The starting design is a nanobody modelled against an acylphosphatase from a Cloacimonadota bacterium, lying across two of its helices. The structures and all effects on binding are computational predictions, not experimental measurements.

Target: MAVWELTVTGRVQGVGFRWFVKRLALGMEVTGWVRNMPDSSVLVLAQAQEDVLNVFVSLMRLGNSRASVAKIDISPLDDSKDYYDFEIRK

Starting nanobody: QVQLVESGGGSVQAGGSLRLSCAASGVTSDILSMGWFRQAPGKQREFVAAIILIVDYPYYADSVKGRFTITRDNAKNTMYLQMDSLKPEDTAVYYCNAKKSGRGLGRAEYWGQGTQVTVSS

This is the structural model for those sequences.
Amino acid sequence: MAVWELTVTGRVQGVGFRWFVKRLALGMEVTGWVRNMPDSSVLVLAQAQEDVLNVFVSLMRLGNSRASVAKIDISPLDDSKDYYDFEIRK
Amino acid sequence: QVQLVESGGGSVQAGGSLRLSCAASGVTSDILSMGWFRQAPGKQREFVAAIILIVDYPYYADSVKGRFTITRDNAKNTMYLQMDSLKPEDTAVYYCNAKKSGRGLGRAEYWGQGTQVTVSS
């Protein structure tokens, strides 16, 4: 199990991207949360096995039809907390 | 209500092949993924493979990549797991799984009854 903080930049707010990310996570073995950031990026905290997280990032990069993902920055975390759901946070 | 029925399990020698099927009924547009998990005696259930329906993308656990192939026949609502180059460590009960958008905490999961796969040395 790993926990990654993912910073997603591009045209990713106001286009249904957080909902796409939540549906993607709920369809996979990914827990955590997603939120909009004041700088127009989207921040994702994702917990899963690393091979699952790699696929999750690849699929987020594709985005939904209205989003344009320019970059995803990955910051692995040393976090002992467990996440059991996947939420959209304000 | 989603119902899942597995078939195709059995016994095979190492290096052999099996094909599992999962017939699904009650499938709706809010199904997020369909896939396979397995559980050997005394071990935790582990992920094997799934298809993520919103992007129509298959993905696999590292332990089965290159040996197993998951496919889906949309017309029949049936999912398949082709298992090639089987090893004794693949011996387990294999469960079909579906994940659906749920109210509140985000998802509901559905499981089949399981089908036994036994791989002999």

Numbering is sequential along each chain, not by an antibody scheme. The nanobody's CDR2 residues Ile52, Ile54, Val55, Tyr57 and Tyr59 cover a hydrophobic patch that includes target Phe20, Leu24, Met28, Val55 and Leu59. CDR1 and CDR3 gather around the end of the helix carrying target Arg23, Leu26 and Gly27, and the loop residue Glu29 just beyond. Each step is compared with the baseline, the best design so far.

## Step 1: S33E

S33E is expected to reduce affinity sharply. Binder Ser33 in CDR1 rests against target Gly27 and hydrogen-bonds to its backbone; with glutamate, the complex cannot be placed reliably. A long, charged side chain probably has no room so close to the helix backbone.

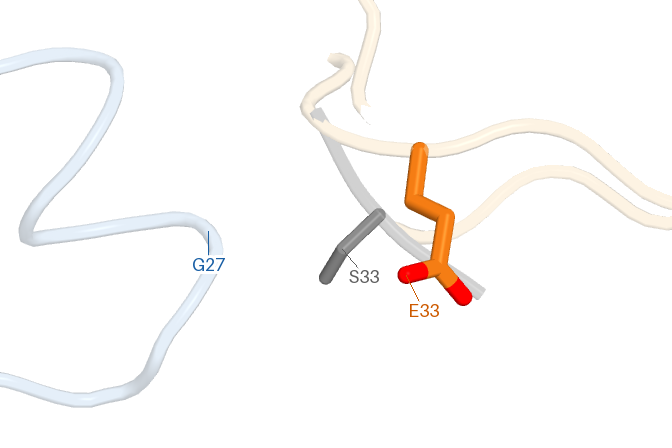
S33E beside target Gly27, with the old side chain gray, the new one orange and target residues blue. These views use one predicted model apiece and draw its polar contacts as dashes; the text goes by what most predictions agree on, which may be fewer bonds.

## Step 2: Y57G, K99H, S101A

The calculation strongly disfavors Y57G with K99H and S101A. Binder Tyr57 covers target Val55 and Leu59, Lys99 forms a salt bridge with target Glu29, and Ser101 grazes target Arg23. No dependable pose remains, and the lost hydrophobic cover and lost charge could both contribute.

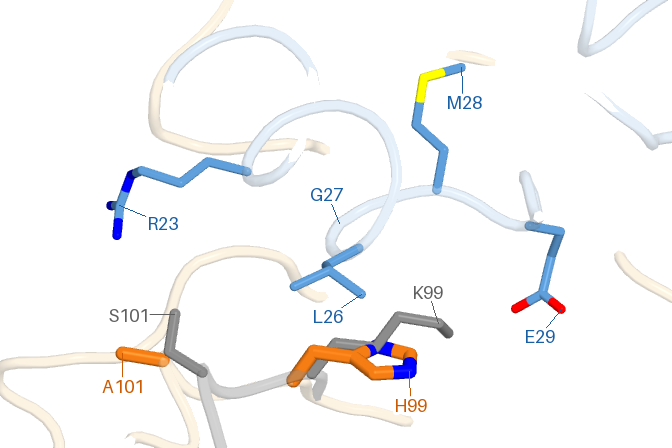
K99H and S101A near target Arg23, Gly27 and Glu29, with the variant laid onto the earlier pose.

## Step 3: S33N, V55I

With S33N and V55I, predicted affinity is far lower. Binder Ser33 meets target Gly27, while binder Val55 sits against target Phe20 and Leu59. Both replacements add bulk at existing contacts, so crowding at either could explain why the model no longer settles.

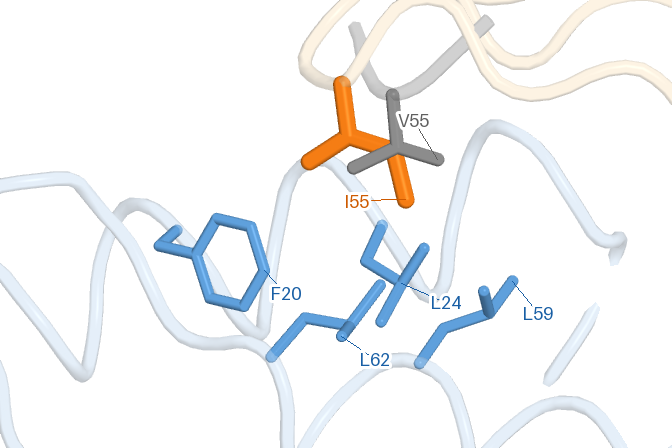
V55I with target Phe20, Leu24, Leu59 and Leu62.

## Step 4: L32F, A108S, E109D

L32F, A108S and E109D together are predicted to diminish binding greatly, leaving the pose uncertain. Binder Leu32 lies along target Arg23, Leu26 and Gly27, where a rigid ring may fit poorly. Position 108 has no lasting contact, and aspartate at 109 retains a negative charge that sat near target Glu29.

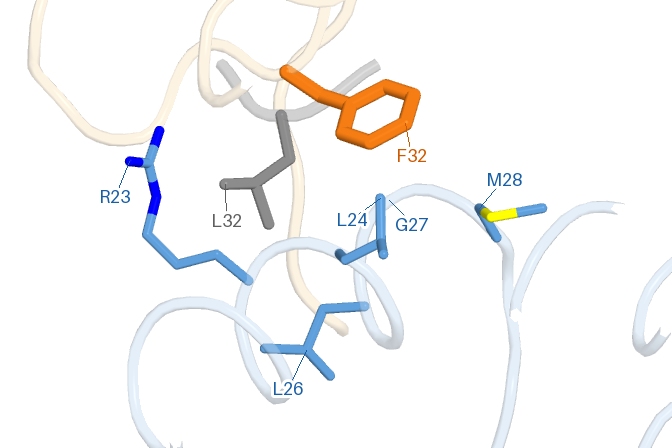
L32F with target Arg23, Leu26 and Gly27.

## Step 5: K99H

K99H alone is heavily disfavored by the calculation. Binder Lys99 in CDR3 runs past target Gly27 to pair with Glu29. Histidine is shorter and mostly neutral, so it presumably cannot keep that salt bridge, and no convincing complex forms. This replacement could suffice to explain step 2.

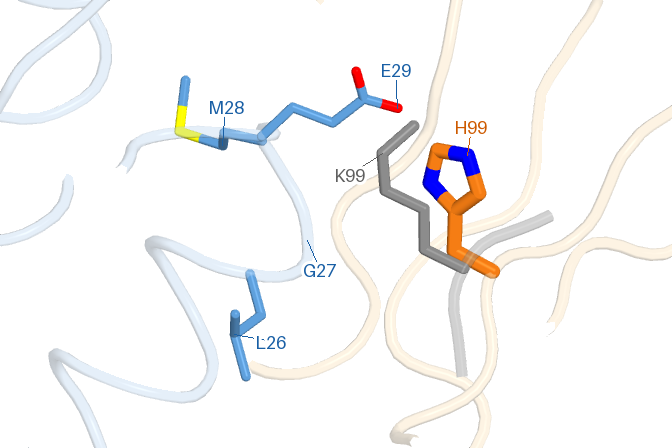
K99H with target Gly27 and Glu29.

## Step 6: S33H, Y59F, R107G

Predicted affinity falls steeply with S33H, Y59F and R107G. A ring replaces the small binder serine at target Gly27; binder Tyr59, against target Met28, Val52 and Val55, loses its hydroxyl; and binder Arg107 gives up the side chain that hydrogen-bonds to the target backbone at Leu26 and Met28. The pose becomes unreliable, with no single cause separable.

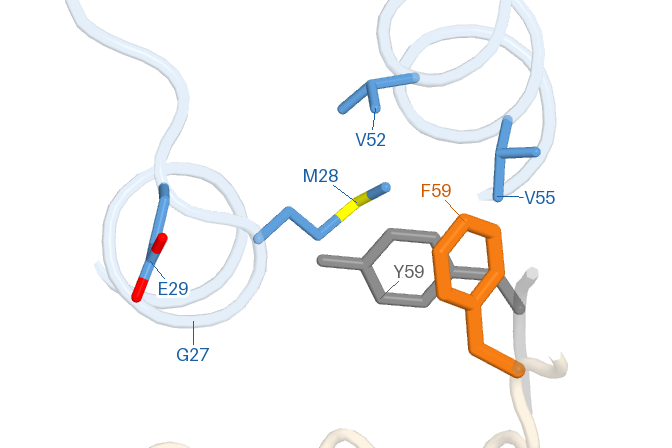
Y59F with target Met28, Val52 and Val55.

## Step 7: L32G, K99R, S101N

L32G, K99R and S101N are expected to reduce affinity severely, and the model finds no firm placement. Glycine removes binder Leu32's cover over target Arg23, Leu26 and Gly27, a plausible cost. Arginine preserves the charge facing target Glu29, and binder Ser101 had only a marginal contact to lose.

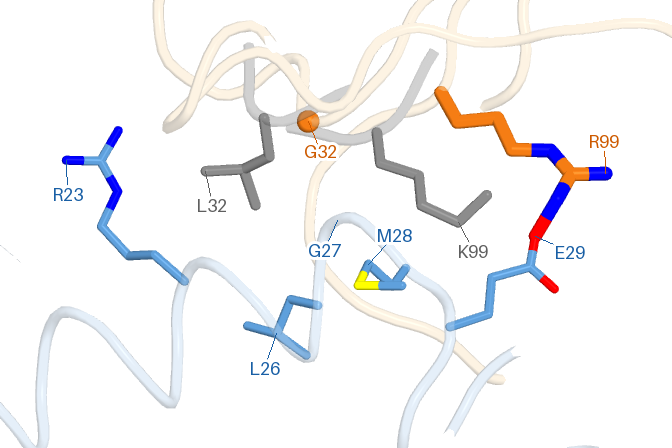
K99R and L32G with target Arg23, Leu26, Gly27 and Glu29.

## Step 8: L105I

L105I leaves predicted affinity essentially unchanged and is not kept. Either side chain at this CDR3 position merely brushes target Asp85. Binder Arg107 gains a salt bridge to target Glu29, while binder Tyr59 leaves target Val52 and binder Asp62 loses a backbone hydrogen bond to target Asp51; these shifts may offset one another.

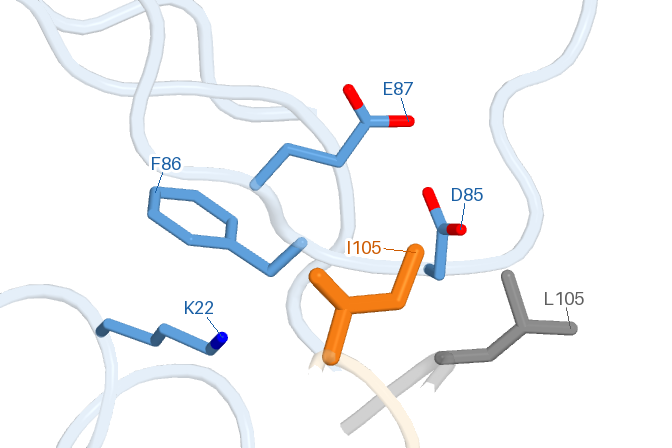
L105I with target Lys22, Asp85, Phe86 and Glu87.

## Step 9: I54T, G106L, R107T

The combination of I54T, G106L and R107T is predicted to diminish binding drastically. Binder Ile54 nestles among target Phe20, Arg23 and Leu24, a largely nonpolar setting that should suit threonine less. Binder Gly106 gains bulk beside target Leu26, and Arg107's hydrogen-bonding group goes. Any of these might unsettle the pose, which is now poorly defined.

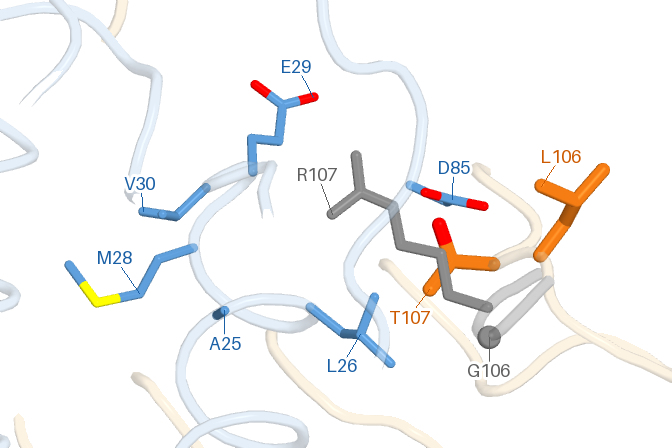
R107T and G106L with target Leu26, Met28 and Glu29.

## Step 10: I52W, R107F

For I52W with R107F, predicted affinity is much lower, with no trustworthy pose. Binder Ile52 fits against target Leu24 and Met28, where tryptophan may be too large. Phenylalanine at 107 also puts a ring where arginine hydrogen-bonded to the target backbone.

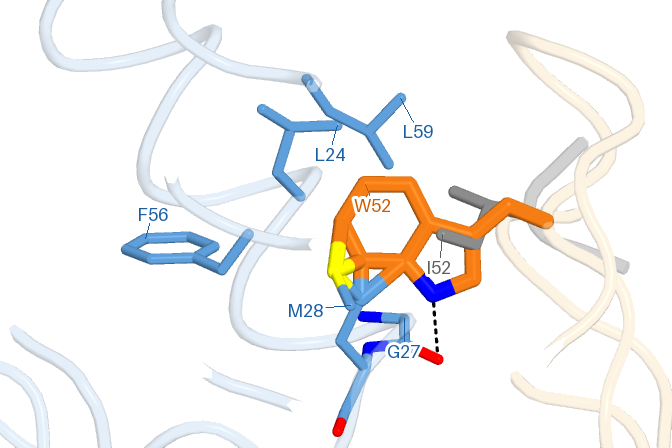
I52W with target Leu24, Gly27 and Met28.

## Step 11: S33P, Y59P, G106V

S33P, Y59P and G106V are strongly disfavored in the calculation. The prolines remove the binder hydroxyl at target Gly27 and the ring on target Met28, and may distort the backbone. Valine adds bulk near target Leu26. No credible arrangement survives.

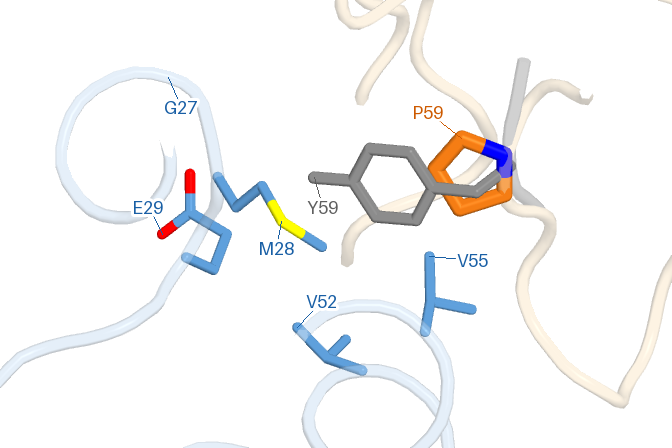
Y59P near target Met28, Val52 and Val55, with the variant laid onto the earlier pose.

## Step 12: K99W

K99W is expected to reduce affinity greatly. Like histidine, tryptophan puts a ring where binder Lys99 reaches over target Gly27 to Glu29, and the pose again becomes doubtful. The site appears to need a flexible, positively charged side chain.

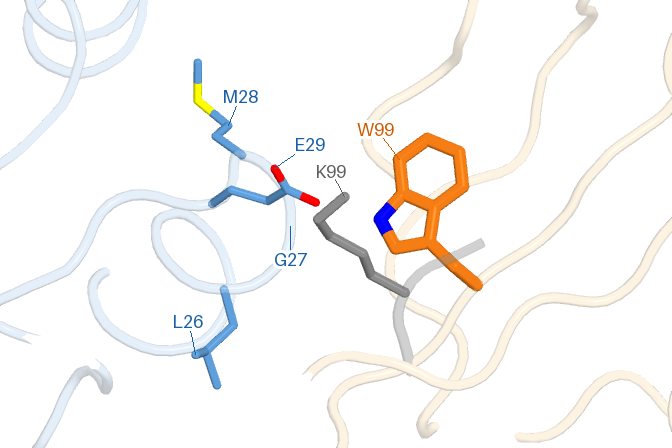
K99W with target Gly27 and Glu29.

## Step 13: L105G

L105G is predicted to boost binding and enters the baseline. Binder Leu105 only skims target Asp85, whereas Gly105 makes a backbone hydrogen bond to target Lys22. Since isoleucine made no difference, the benefit likely comes from shedding bulk and letting the loop's main chain approach the helix.

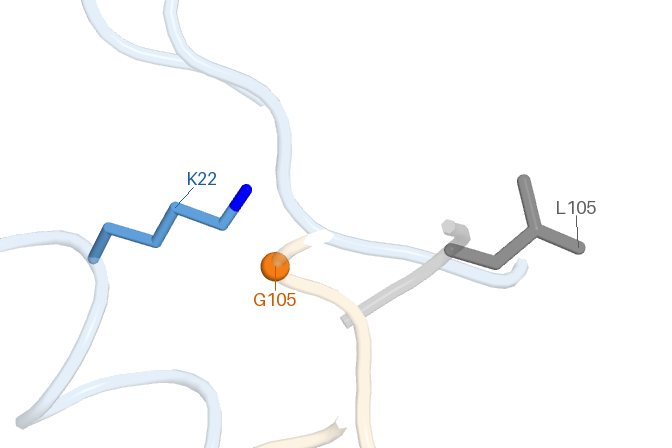
L105G beside target Lys22, with the old binder laid onto the new pose.

## Step 14: S33T, K99H

Predicted affinity drops far below the baseline with S33T and K99H, and the placement is unresolved. Threonine keeps a hydroxyl for target Gly27 but adds a methyl group. Histidine, which probably breaks the link to target Glu29, was already costly alone, so little can be inferred about threonine.

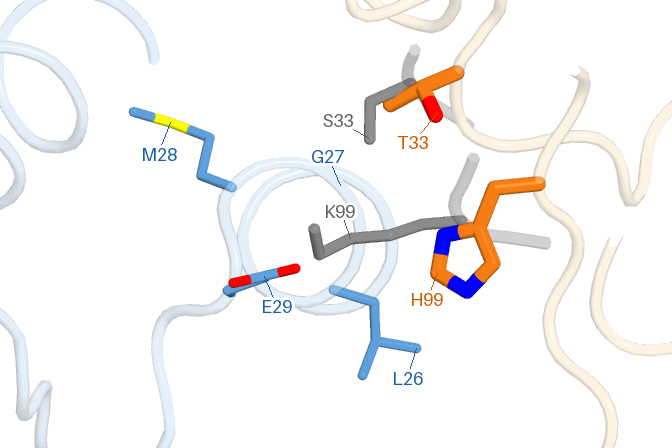
K99H and S33T with target Gly27 and Glu29.

## Step 15: I52V, Y59D, K99R

The calculation weighs heavily against I52V, Y59D and K99R, yielding no secure pose. The replacements at binder 52 and 99 are conservative. Aspartate at 59, however, substitutes a charge for the ring covering target Met28 and Val55, making it the likeliest, though unisolated, cause.

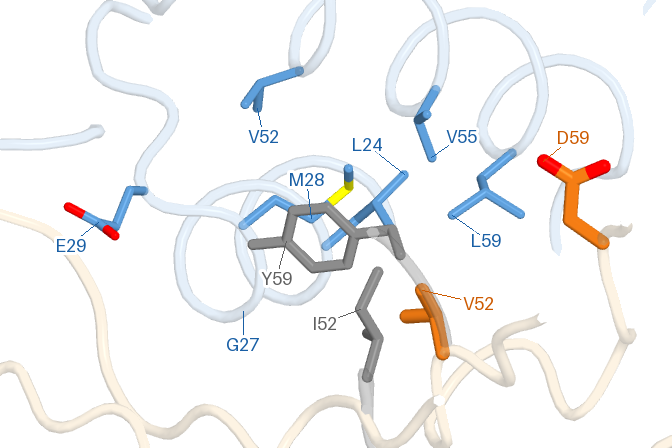
I52V and Y59D with target Leu24, Met28 and Val55.

## Step 16: I31T, S101L

I31T with S101L is expected to enhance affinity, and both are carried forward. Binder position 31 has no persistent target contact before or after. Ser101 has none in this baseline either, while Leu101 lightly touches target Leu26. That small nonpolar contact may help, but hardly explains the gain.

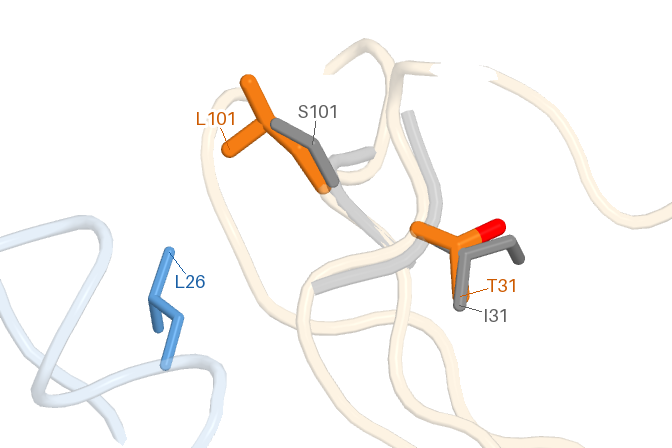
S101L and I31T with target Leu26.

## Step 17: I52V, Y57I, R107A

With I52V, Y57I and R107A, predicted affinity is higher, and all three join the baseline. Binder Val52 contacts target Leu24 and Met28, where Ile52 in this baseline reached only Met28. Binder Ile57 keeps target Leu59 but lets go of target Val55. Ala107 just grazes target Leu26, surrendering arginine's hydrogen bonds to the backbone of Ala25, Leu26, Met28 and Val30, which are evidently dispensable here.

The smaller side chains seem to let the nanobody reseat. Binder Ser29 gains a backbone hydrogen bond to target Arg23, binder Val55 reaches target Leu62, and Lys99 lies closer against Glu29. Meanwhile binder Leu32, Phe37 and Ile54 lose contact with target Gly27, Glu29 and Leu24, respectively.

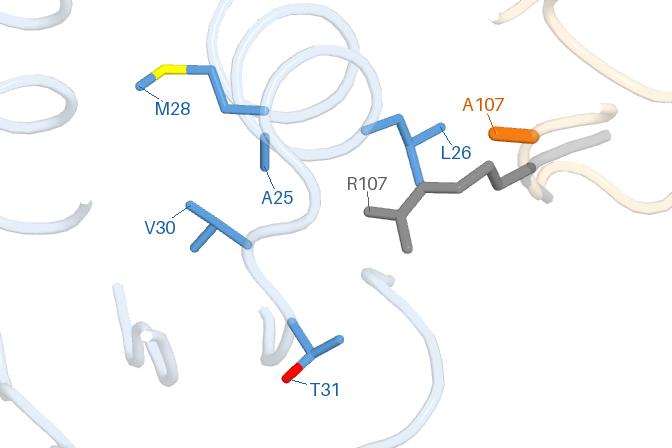
R107A with target Ala25, Leu26, Met28 and Val30.

## Step 18: K99R

K99R is neither favored nor disfavored by the calculation, so lysine stays. Binder Arg99 keeps the salt bridge to target Glu29 and hydrogen-bonds to the Leu26 backbone, but the Gly27 contact goes, as does that of binder Val55 with target Leu62. This tolerance suggests that the accompanying replacements drove the losses in steps 7 and 15, although the baseline has changed since.

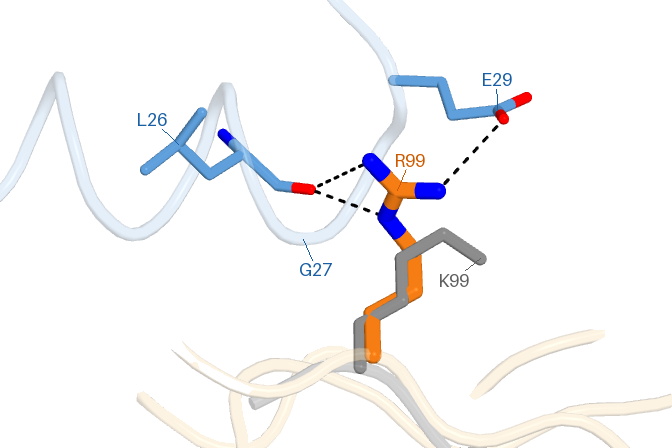
K99R with target Leu26, Gly27 and Glu29.

## Step 19: P58G, G102N, E109N

P58G, G102N and E109N are together predicted to boost binding and are retained. Binder positions 58 and 102 stay clear of the target. Binder Glu109 holds a negative charge near target Glu29, whereas neutral Asn109 makes only a glancing contact. Relieved repulsion is a reasonable explanation, though changes in loop shape could also contribute.

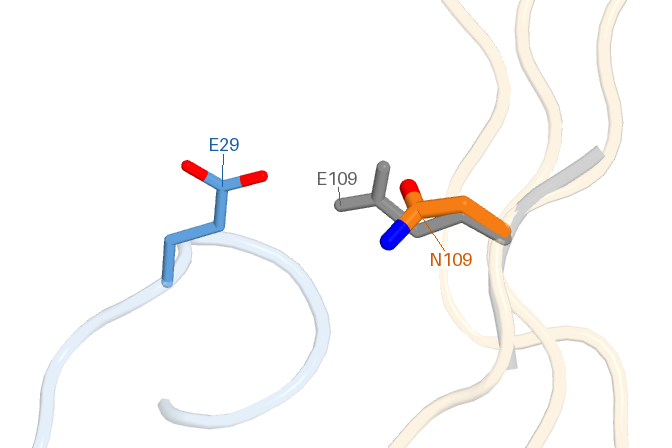
E109N with target Glu29.

## What the target wants

The best design carries I31T, I52V, Y57I, P58G, S101L, G102N, L105G, R107A and E109N. Its modelled interface is confident, and its predicted affinity is far higher than at the start.

Final nanobody: QVQLVESGGGSVQAGGSLRLSCAASGVTSDTLSMGWFRQAPGKQREFVAAIVLIVDIGYYADSVKGRFTITRDNAKNTMYLQMDSLKPEDTAVYYCNAKKLNRGGGAANYWGQGTQVTVSS

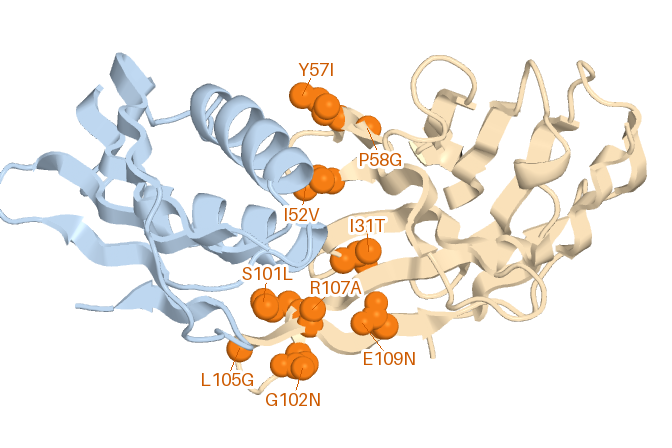
The whole final complex, with the target pale blue, the binder pale orange and side chains that differ from the start as orange spheres.

The predictions favor aliphatic side chains at binder 52, 54, 55 and 57 over target Phe20, Leu24, Met28 and Leu59, with Tyr59 covering target Met28 and Val55. Along the first helix, they favor binder Leu32 against target Arg23 and Leu26, a small hydrogen-bonding serine at 33 against Gly27, and glycine at 105, whose backbone meets Lys22. Binder Leu101 ends up against target Trp19. Target Glu29 is best served by lysine or arginine at binder 99, and probably a neutral residue at 109.

The clearest things to avoid, by these calculations, are histidine or tryptophan at 99 and glutamate at 33. Extra bulk or polarity on the hydrophobic patch also looks risky, though that evidence comes only from combined replacements.